The target is a SecC motif-containing protein from Aeromonadaceae.

Target sequence: MQCHCDSKQPFPDCCQPFLEGRLEAPDPLTLMRSRYSAYCTGAGEYLVHTWHPDTLEKLDAATLRESGLSTEWLGLNIVFSRGTPADTEGEVEFKVRYREHDRVVLLHERSRFVRFEGRWVYHSGLHNPPKTGPNQPCPCHSGKKYKHCCNRR

Starting nanobody, numbered sequentially along the chain, as is the target: QVKLQQSGGGLVQPGGSLRLSCAASESLFINNRMGWYRQAPGNQRELVATIYTEDDTNYADSVKGRFTISRDNAKNTVYLQMNNLEPGDTAVYYCNLRKPEFGLVIRRYWGQGTQVTVSS

A model of the two together, with the target as the first chain:
């Protein structure tokens, strides 16, 4: 079975080791992909473990499992990401599609990720973030213009 | 936590009209999807209508042309105008709010239900 996260790799060779606790995500991009797969498979404990406690609020593993499994996820598209294994903060901007009855919903979020107790966790997000202009610095912090970096086809 | 309070149901004769209301306890943002579902005894809950904006609505085939969904953002309220009612419209009607939260959580909120009965 191909992994849910659109890596084109088999699930056992991609997100499954992270969901099962055998590997720890080394950067925000990997964490975002694994968390998307966690929603698709109902891995609620993984979602709680990778969520900053200050922003988790009253969500628990059972609630996250039900939210994920009751949603027909149609795909993940990464717009950009920043954060290396040496960093303590990063971002991932993504688009997710899911089905509601006869309609496809597009969810566009820019998510903040941070180190918490040595591991990467999801902290918070911004829906429908402002569009980055092609001549502006790339939000991945490569030092290049957006059109010459993450917006390059 | 959003709470949805419904009103406006009742008993009506075939061909009659009813208007259902659903008031939200918090502001409704334009990108939140509201909807009406209904459930007759022994059946699964089925979609009746959804709305994002006055120009972005969707209806089940069985109610097109008879039912109109609308929203009043100042009152945090969504409405379902039901005209030319038929006995097949008899059901408990539920208001629904689907609210995407951060981190890919899709929260779903339901109103308490309103009985609509169409009988001769």
């Amino acid at each position: 079975m191909q992994c849910h996260c659109d890596s084109k790799q088999p699930f056992p060779d991609c997100c499954q080791p992270f969901l099962e606790g055998r590997l720890e995500a080394p950067d925000p991009l990997t964490l975002m992909r694994s968390r998307y797969s966690a929603y698709c498979t109902g891995a609620g404990e993984y979602l709680v473990h990778t969520w900053h406690p200050d922003t988790l609020e009253k969500l628990d593993a059972a609630t996250l499992r039900e939210s994920g499994l009751s949603t027909e996820w149609l795909g993940l598209n990464i717009v950009f990401s920043r954060g290396t294994p040496a960093d303590t903060e990063g971002e991932v901007e993504f688009k997710v599609r899911y089905r509601e009855h006869d309609r496809v919903v597009l969810l566009h979020e820019r998510s903040r990720f941070v180190r918490f107790e040595g591991r990467w966790v999801y902290h918070s997000g911004l829906h429908n973030p402002p569009k980055t202009g092609p001549n502006q610095p790339c939000p991945c912090h490569s030092g290049k213009k957006y059109k010459h970096c993450c917006n390059r086809r | 936590q959003v709470k949805l309070q419904q009103s406006g149901g009742g008993l009506v004769q075939p061909g009659g009209s009813l208007r259902l209301s659903c008031a939200a306890s918090e502001s409704l943002f334009i990108n939140n999807r509201m909807g009406w579902y209904r459930q007759a005894p022994g059946n699964q809950r089925e979609l009746v209508a959804t709305i994002y904006t006055e120009d972005d609505t969707n209806y089940a085939d069985s109610v097109k042309g008879r039912f109109t969904i609308s929203r009043d953002n100042a009152k945090n309220t969504v409405y379902l105008q039901m005209n030319n009612l038929e006995p097949g419209d008899t059901a408990v009607y539920y208001c629904n709010l689907r609210k995407p939260e951060f981190g890919l959580v899709i929260r779903r909120y339901w109103g308490q239900g309103t009985q609509v009965t169409v009988s001769s």

Every structure and binding outcome here is a computed prediction, and none has been measured.

## Variant 1: position 98

Problem: Does p.Arg98His, in the binder's CDR3 loop, leave predicted binding unchanged?

Solution: No, predicted binding goes up, and this variant becomes the working design. Arginine forms a salt bridge with the target's Glu100. Histidine hydrogen-bonds to that glutamate instead and also rests against the target's Tyr98, while binder Arg108 gains a hydrogen bond to target Thr71. A compact polar ring may fit here better than a long charged chain.

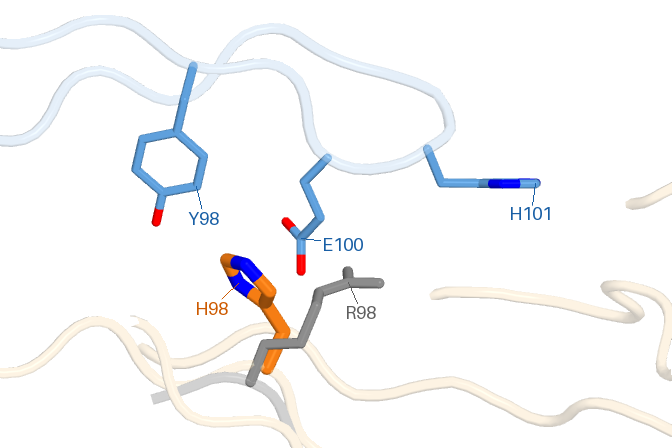
Close-up of p.Arg98His with target Tyr98, Glu100 and His101, showing the old side chain in gray, the new one in orange and target residues in blue. Only one of the repeated predictions is pictured each time, with dashes for its possible hydrogen bonds; the text follows the consensus of the predictions, so the two can differ.

## Variant 2: positions 58 and 104

Problem: In a word or two, what is the predicted binding consequence of p.Asn58Lys with p.Leu104Gly?

Solution: Steep decline. In the working design, CDR2's Asn58 hydrogen-bonds to target Asp102, and CDR3's Leu104 nestles among target Met32, Tyr36, Tyr39, Phe94, Val96 and Leu107. The variant cannot be placed reliably on the target. Emptying that hydrophobic pocket is a plausible cause, though the mutations are not tested separately.

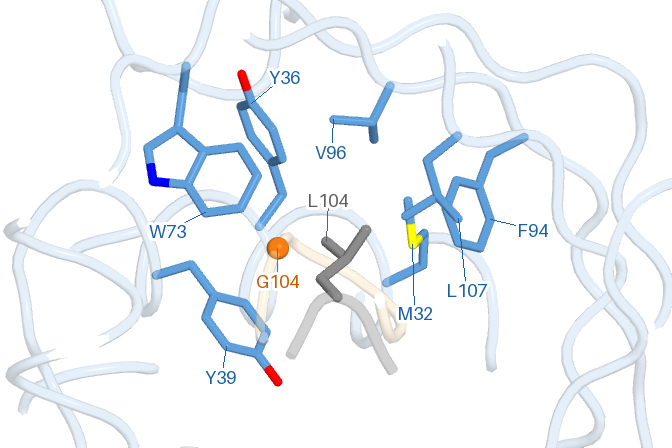
Close-up of p.Leu104Gly with target Met32, Tyr36, Tyr39, Phe94 and Val96.

## Variant 3: positions 102 and 105

Problem: Could you check whether p.Phe102Pro with p.Val105Tyr, both in CDR3, gives the target a stronger predicted partner than the working design?

Solution: Yes, a stronger predicted partner, and both mutations are carried forward. Pro102 keeps phenylalanine's contacts with target Gly125 and His127 but gives up Glu109 and Leu126. Where valine touches target Trp51, Tyr105 lies against Leu59, Thr63, Leu64 and Ser67. Proline may stiffen the loop while tyrosine covers a broader patch, but the credit belongs to the pair.

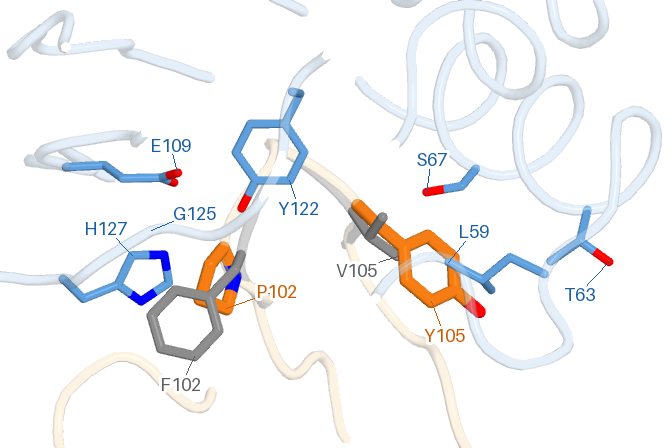
Close-up of p.Phe102Pro and p.Val105Tyr with target Leu59, Thr63, Ser67, Gly125 and His127.

## Variant 4: positions 98 and 105

Problem: Is p.His98Asn with p.Tyr105Phe likely to harm binding?

Solution: No, the pair is predicted to be neutral, so the working design stands. Phe105 keeps tyrosine's contacts, suggesting that the hydroxyl is dispensable. Asn98 only grazes target Glu100, losing histidine's hydrogen bond, and binder Arg33 and Tyr52 lose their bonds to that glutamate too. The contacts do not explain why this costs so little.

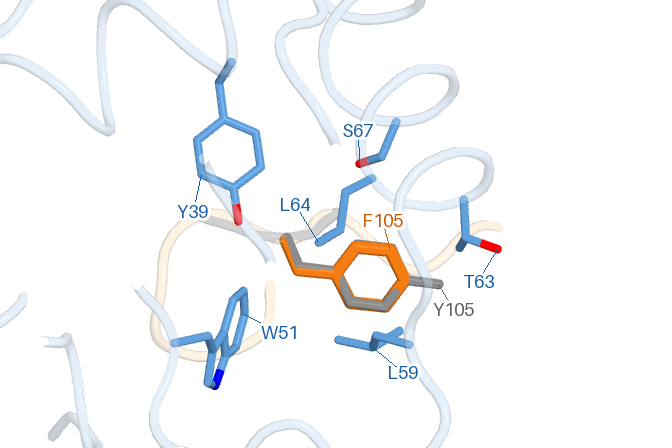
Close-up of p.Tyr105Phe with target Leu59, Thr63, Leu64 and Ser67.

## Variant 5: position 104

Problem: Does p.Leu104Tyr leave predicted binding unchanged?

Solution: No, predicted binding goes down, and leucine stays. Tyrosine keeps leucine's current contacts with target Tyr36, Tyr39, Trp73, Phe94 and Val96, adds Met32, and hydrogen-bonds to the backbone of Tyr36. More contact need not mean a better fit: the rigid ring and its hydroxyl may crowd this oily pocket.

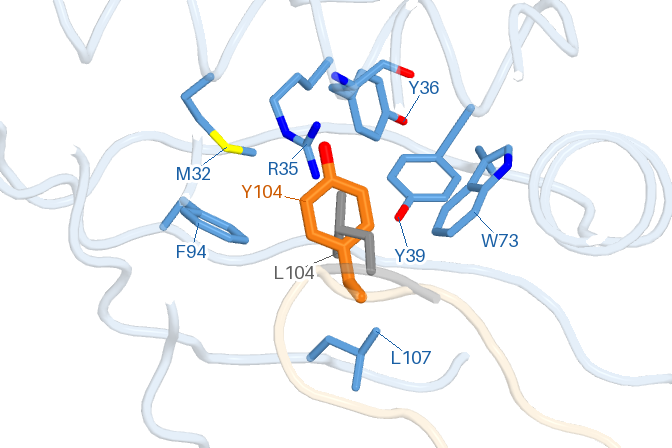
Close-up of p.Leu104Tyr with target Met32, Tyr36, Tyr39, Trp73 and Phe94.

## Variant 6: positions 58 and 103

Problem: In a word or two, what is the predicted binding consequence of p.Asn58Ser with p.Gly103Ala?

Solution: Essentially none, and neither is kept. Ser58 hydrogen-bonds to target Asp102, which asparagine now only brushes. In CDR3, the backbone of Gly103 hydrogen-bonds to target Tyr39, Glu109 and Tyr122. Alanine keeps the bonds to Tyr39 and Glu109, and leans on Trp51 and Tyr122. There seems to be room for a methyl group.

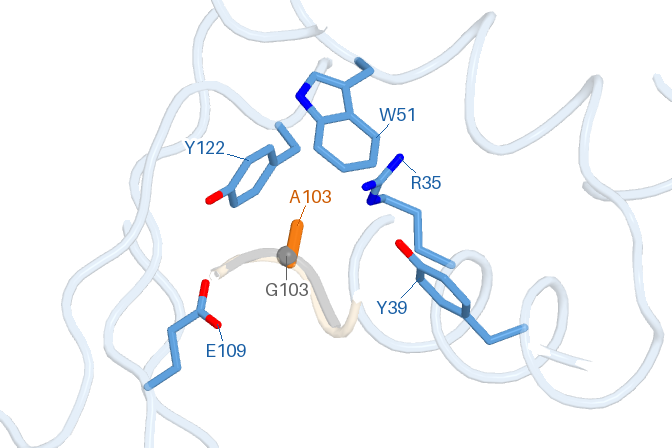
Close-up of p.Gly103Ala with target Tyr39, Trp51, Glu109 and Tyr122.

## Variant 7: position 105

Problem: Could you check whether p.Tyr105His gives the target a stronger predicted partner?

Solution: No, an equivalent one in the prediction, so tyrosine remains. Histidine still covers target Leu59 and Leu64, loses Thr63, and turns the contact with Ser67 into a hydrogen bond. This partly polar patch appears to accept several kinds of flat ring.

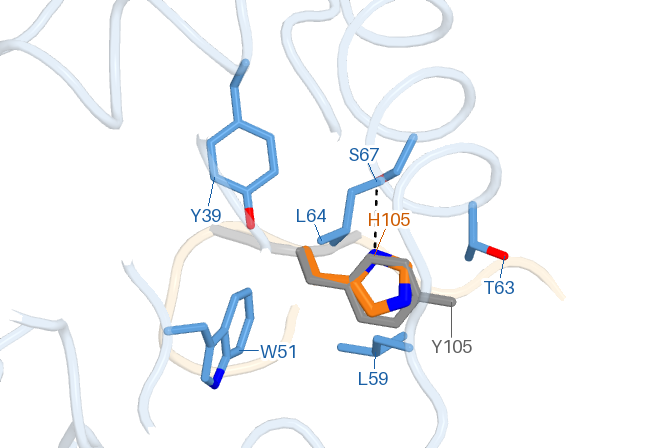
Close-up of p.Tyr105His with target Leu59, Thr63, Leu64 and Ser67.

## Variant 8: position 100

Problem: Is p.Pro100Glu, in CDR3, likely to harm binding?

Solution: Yes, it is predicted to be harmful and is dropped. The new glutamate keeps proline's contact with target Leu107 and hydrogen-bonds to target Tyr98. However, binder Tyr52 loses its hold on target Glu100 and Arg103, and binder Ile106 leaves target Thr71. An added negative charge may sit poorly on a sheet that already carries glutamates.

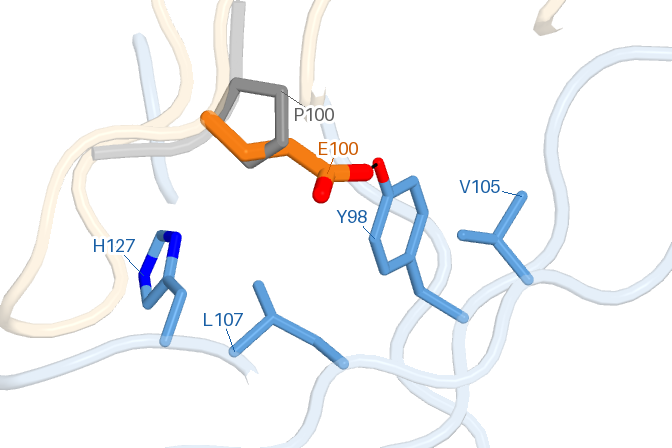
Close-up of p.Pro100Glu with target Tyr98 and Leu107.

## Variant 9: positions 98 and 106

Problem: Does p.His98Asn with p.Ile106Trp leave predicted binding unchanged?

Solution: No, predicted binding falls sharply, and both are discarded. Asn98 loses target Glu100 and finds no lasting replacement. In CDR3, Trp106 touches target Thr71, Trp73 and Tyr98 as isoleucine does, but the backbone hydrogen bond to Ser67 disappears, and binder Tyr105 slips off target Leu64 and Ser67. Since Asn98 is tolerated in variant 4, suspicion falls on the bulky tryptophan, without proof.

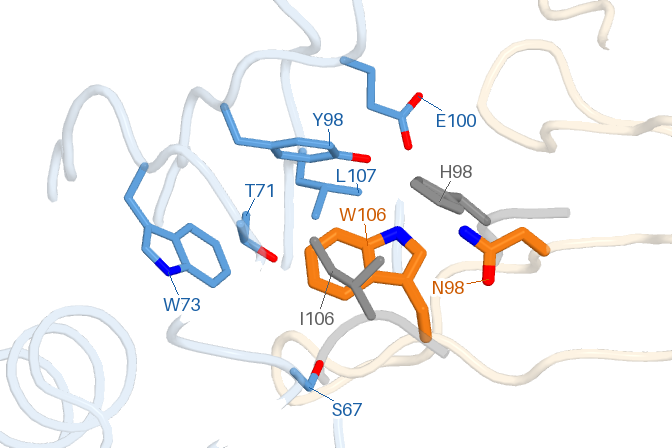
Close-up of p.Ile106Trp and p.His98Asn with target Ser67, Thr71, Trp73, Tyr98 and Glu100.

## Variant 10: positions 100 and 101

Problem: In a word or two, what is the predicted binding consequence of p.Pro100Gly with p.Glu101Leu?

Solution: Essentially none, so the working design holds. Glycine gives up most of proline's contact with target Leu107. Leu101, like the glutamate it replaces, only skims target Glu109 and His127. Neither original CDR3 side chain appears essential.

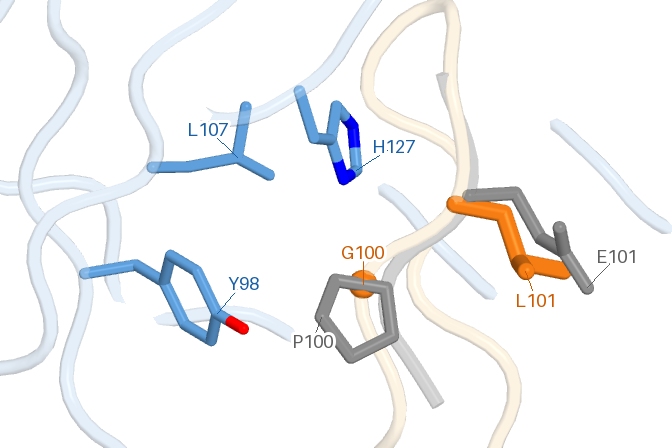
Close-up of p.Pro100Gly and p.Glu101Leu with target Tyr98, Leu107 and His127.

## Variant 11: positions 33 and 52

Problem: Could you check whether p.Arg33Gly in CDR1 with p.Tyr52Arg in CDR2 gives the target a stronger predicted partner?

Solution: No, the predicted partner is about equivalent, and neither is adopted. Glycine forfeits Arg33's salt bridge to target Glu100. Arg52 loses tyrosine's hydrogen bond to the same residue and puts positive charge beside target Arg103. New hydrogen bonds, from binder Thr50 to target Arg103 and binder Asn96 to target His101, may compensate.

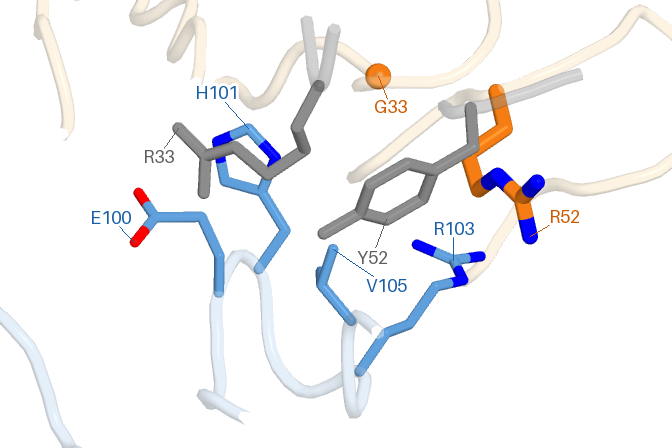
Close-up of p.Tyr52Arg and p.Arg33Gly with target Glu100, His101 and Arg103.

## Variant 12: position 100

Problem: Is p.Pro100Lys likely to harm binding?

Solution: No, it is predicted to be neutral, and proline stays. Lysine keeps the contact with target Leu107 and adds Tyr98, while binder Ile106 loses target Thr71 and Trp73. With glycine and lysine both tolerated, glutamate's trouble in variant 8 looks more like charge than size.

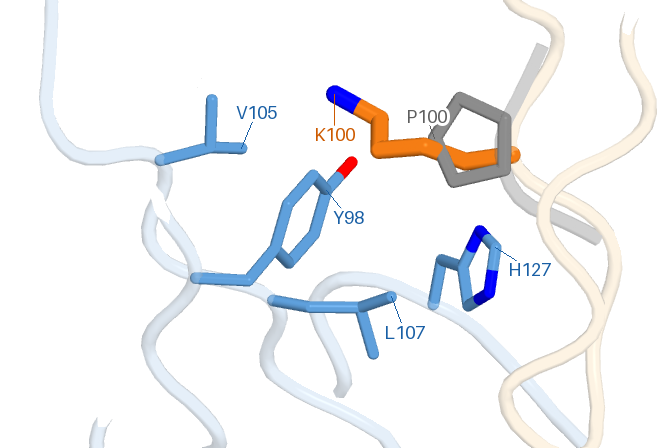
Close-up of p.Pro100Lys with target Tyr98 and Leu107.

## Variant 13: position 103

Problem: Does p.Gly103Lys leave predicted binding unchanged?

Solution: No, predicted binding drops steeply, and glycine is retained. The model finds no trustworthy arrangement for the complex. Glycine's backbone bonds to target Tyr39, Glu109 and Tyr122 require a close approach, and a space that admits alanine probably cannot hold lysine.

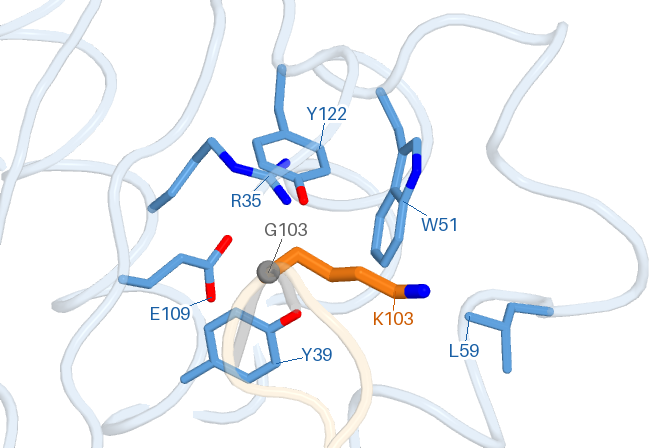
Close-up of p.Gly103Lys with target Tyr39, Trp51, Glu109 and Tyr122.

## Variant 14: position 33

Problem: In a word or two, what is the predicted binding consequence of p.Arg33Val?

Solution: Improvement, and valine joins the working design. It still touches target Glu100, though arginine's salt bridge is gone. Binder Tyr52 trades a hydrogen bond to that glutamate for close packing and gains a bond to target Asp102, while binder Asp56 settles against target Arg103. The shorter side chain may let CDR2 seat more snugly, outweighing the lost charge pair.

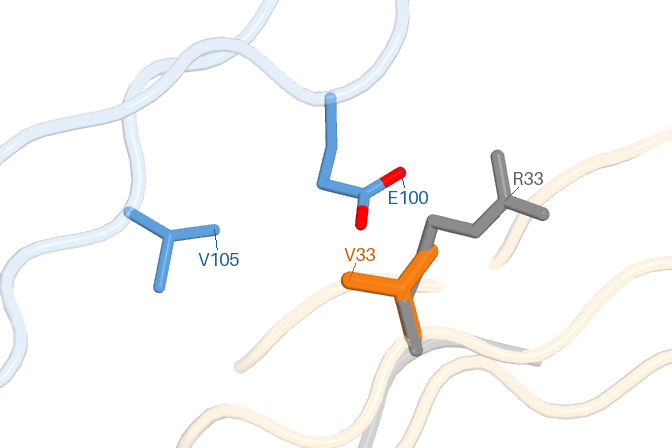
Close-up of p.Arg33Val with target Glu100 and Val105.

## Variant 15: position 106

Problem: Could you check whether p.Ile106Thr gives the target a stronger predicted partner?

Solution: No, a weaker predicted partner, so isoleucine stays. Isoleucine lies against target Thr71, Trp73 and Tyr98, with its backbone bonded to Ser67. Threonine retains only faint contact with Ser67 and Tyr98. It is probably too small and polar for this aromatic surface.

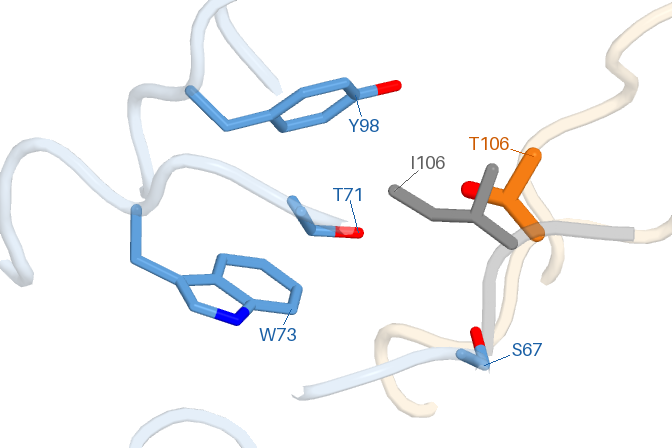
Close-up of p.Ile106Thr with target Ser67, Thr71, Trp73 and Tyr98.

## Variant 16: positions 56 and 101

Problem: Is p.Asp56Arg with p.Glu101Arg likely to harm binding?

Solution: Yes, the predicted harm is large, and the pair is rejected. Arg56 replaces aspartate's salt bridge to target Arg103 with a meeting of positive charges, and its CDR2 neighbours Tyr52 and Thr57 lose hydrogen bonds. Arg101, where glutamate does little, gains a salt bridge to target Glu57 and a bond to the backbone of target Thr55. Repulsion at position 56 is the likelier cause, though it is not isolated.

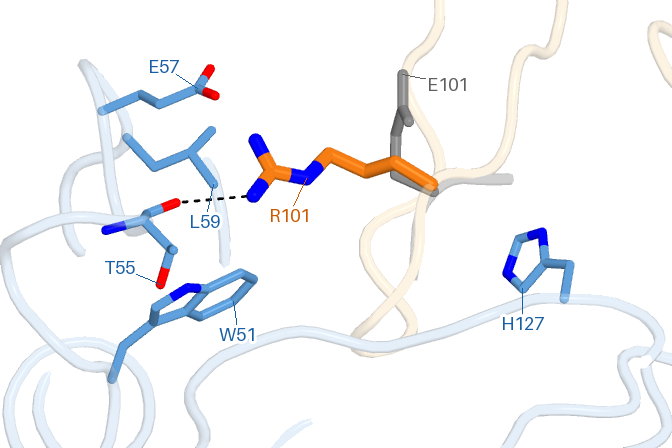
Close-up of p.Glu101Arg with target Thr55, Glu57 and His127.

## Variant 17: position 103

Problem: Does p.Gly103Arg leave predicted binding unchanged?

Solution: No, predicted binding collapses, and glycine remains. As with lysine, no dependable binding geometry emerges. Arginine could in principle pair with target Glu109, but its bulk probably blocks the backbone's approach to Tyr39, Glu109 and Tyr122.

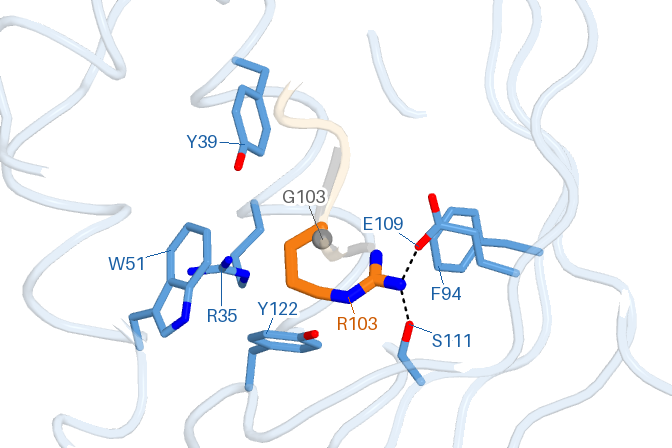
Close-up of p.Gly103Arg with target Tyr39, Trp51, Glu109 and Tyr122.

## Variant 18: position 108

Problem: In a word or two, what is the predicted binding consequence of p.Arg108Asn, in CDR3?

Solution: Decline, so arginine stays. It hydrogen-bonds to target Thr71, whereas asparagine, probably too short, makes no consistent contact. Farther away, binder Tyr52 and Thr57 lose hydrogen bonds to the target while Thr50, Asp56 and His98 gain some, so the effect may not be purely local.

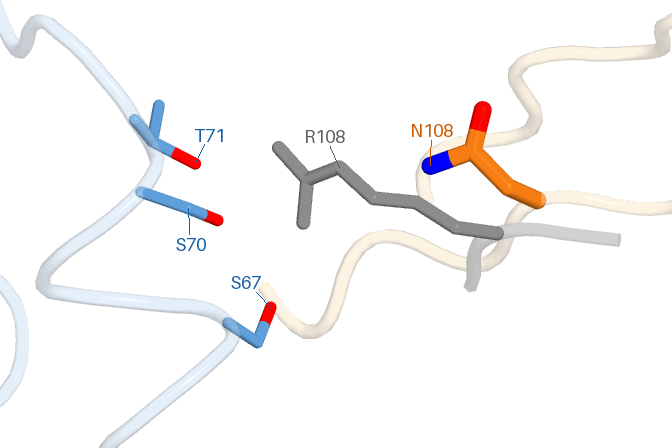
Close-up of p.Arg108Asn with target Ser67, Ser70 and Thr71.

## What this target wants

The best design is variant 14, carrying p.Arg33Val, p.Arg98His, p.Phe102Pro and p.Val105Tyr. It is predicted to bind far better than the starting nanobody, with a confidently modelled interface.

Final sequence: QVKLQQSGGGLVQPGGSLRLSCAASESLFINNVMGWYRQAPGNQRELVATIYTEDDTNYADSVKGRFTISRDNAKNTVYLQMNNLEPGDTAVYYCNLHKPEPGLYIRRYWGQGTQVTVSS

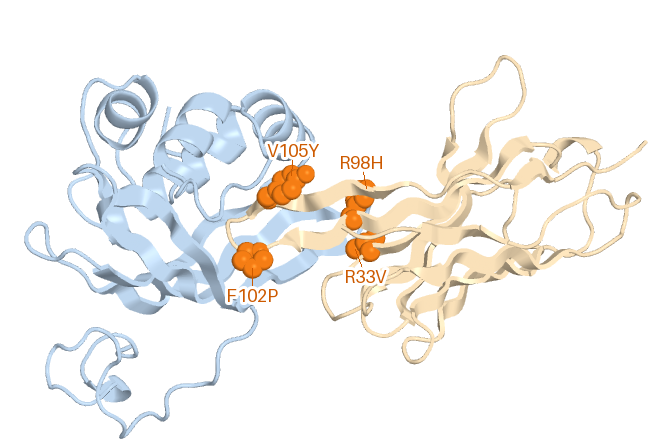
The whole final complex, with the target in pale blue, the binder in pale orange and side chains that differ from the start as orange spheres.

The predictions favor an interface centred on CDR3. Binder position 103 needs a tiny residue, glycine or perhaps alanine, so its backbone can reach target Tyr39 and Glu109. Leucine at 104 suits the pocket of target Tyr36, Tyr39, Trp73, Phe94 and Val96. Position 105, in a loop with proline at 102, accepts a flat ring over target Leu59 and Leu64. Position 106 favors a medium hydrophobic side chain against target Trp73 and Tyr98, and 108 a long hydrogen-bond donor reaching target Thr71.

Around target Glu100 to Arg103, the predictions favor valine at binder position 33 and histidine at 98 over arginines, despite the salt bridges given up. They also favor keeping binder Asp56 opposite target Arg103.

They argue against long side chains at binder position 103, tyrosine at 104, glutamate at 100, threonine at 106 and asparagine at 108. Glycine at 104, tryptophan at 106 and arginine at 56 also look best avoided, although each is seen only alongside another mutation.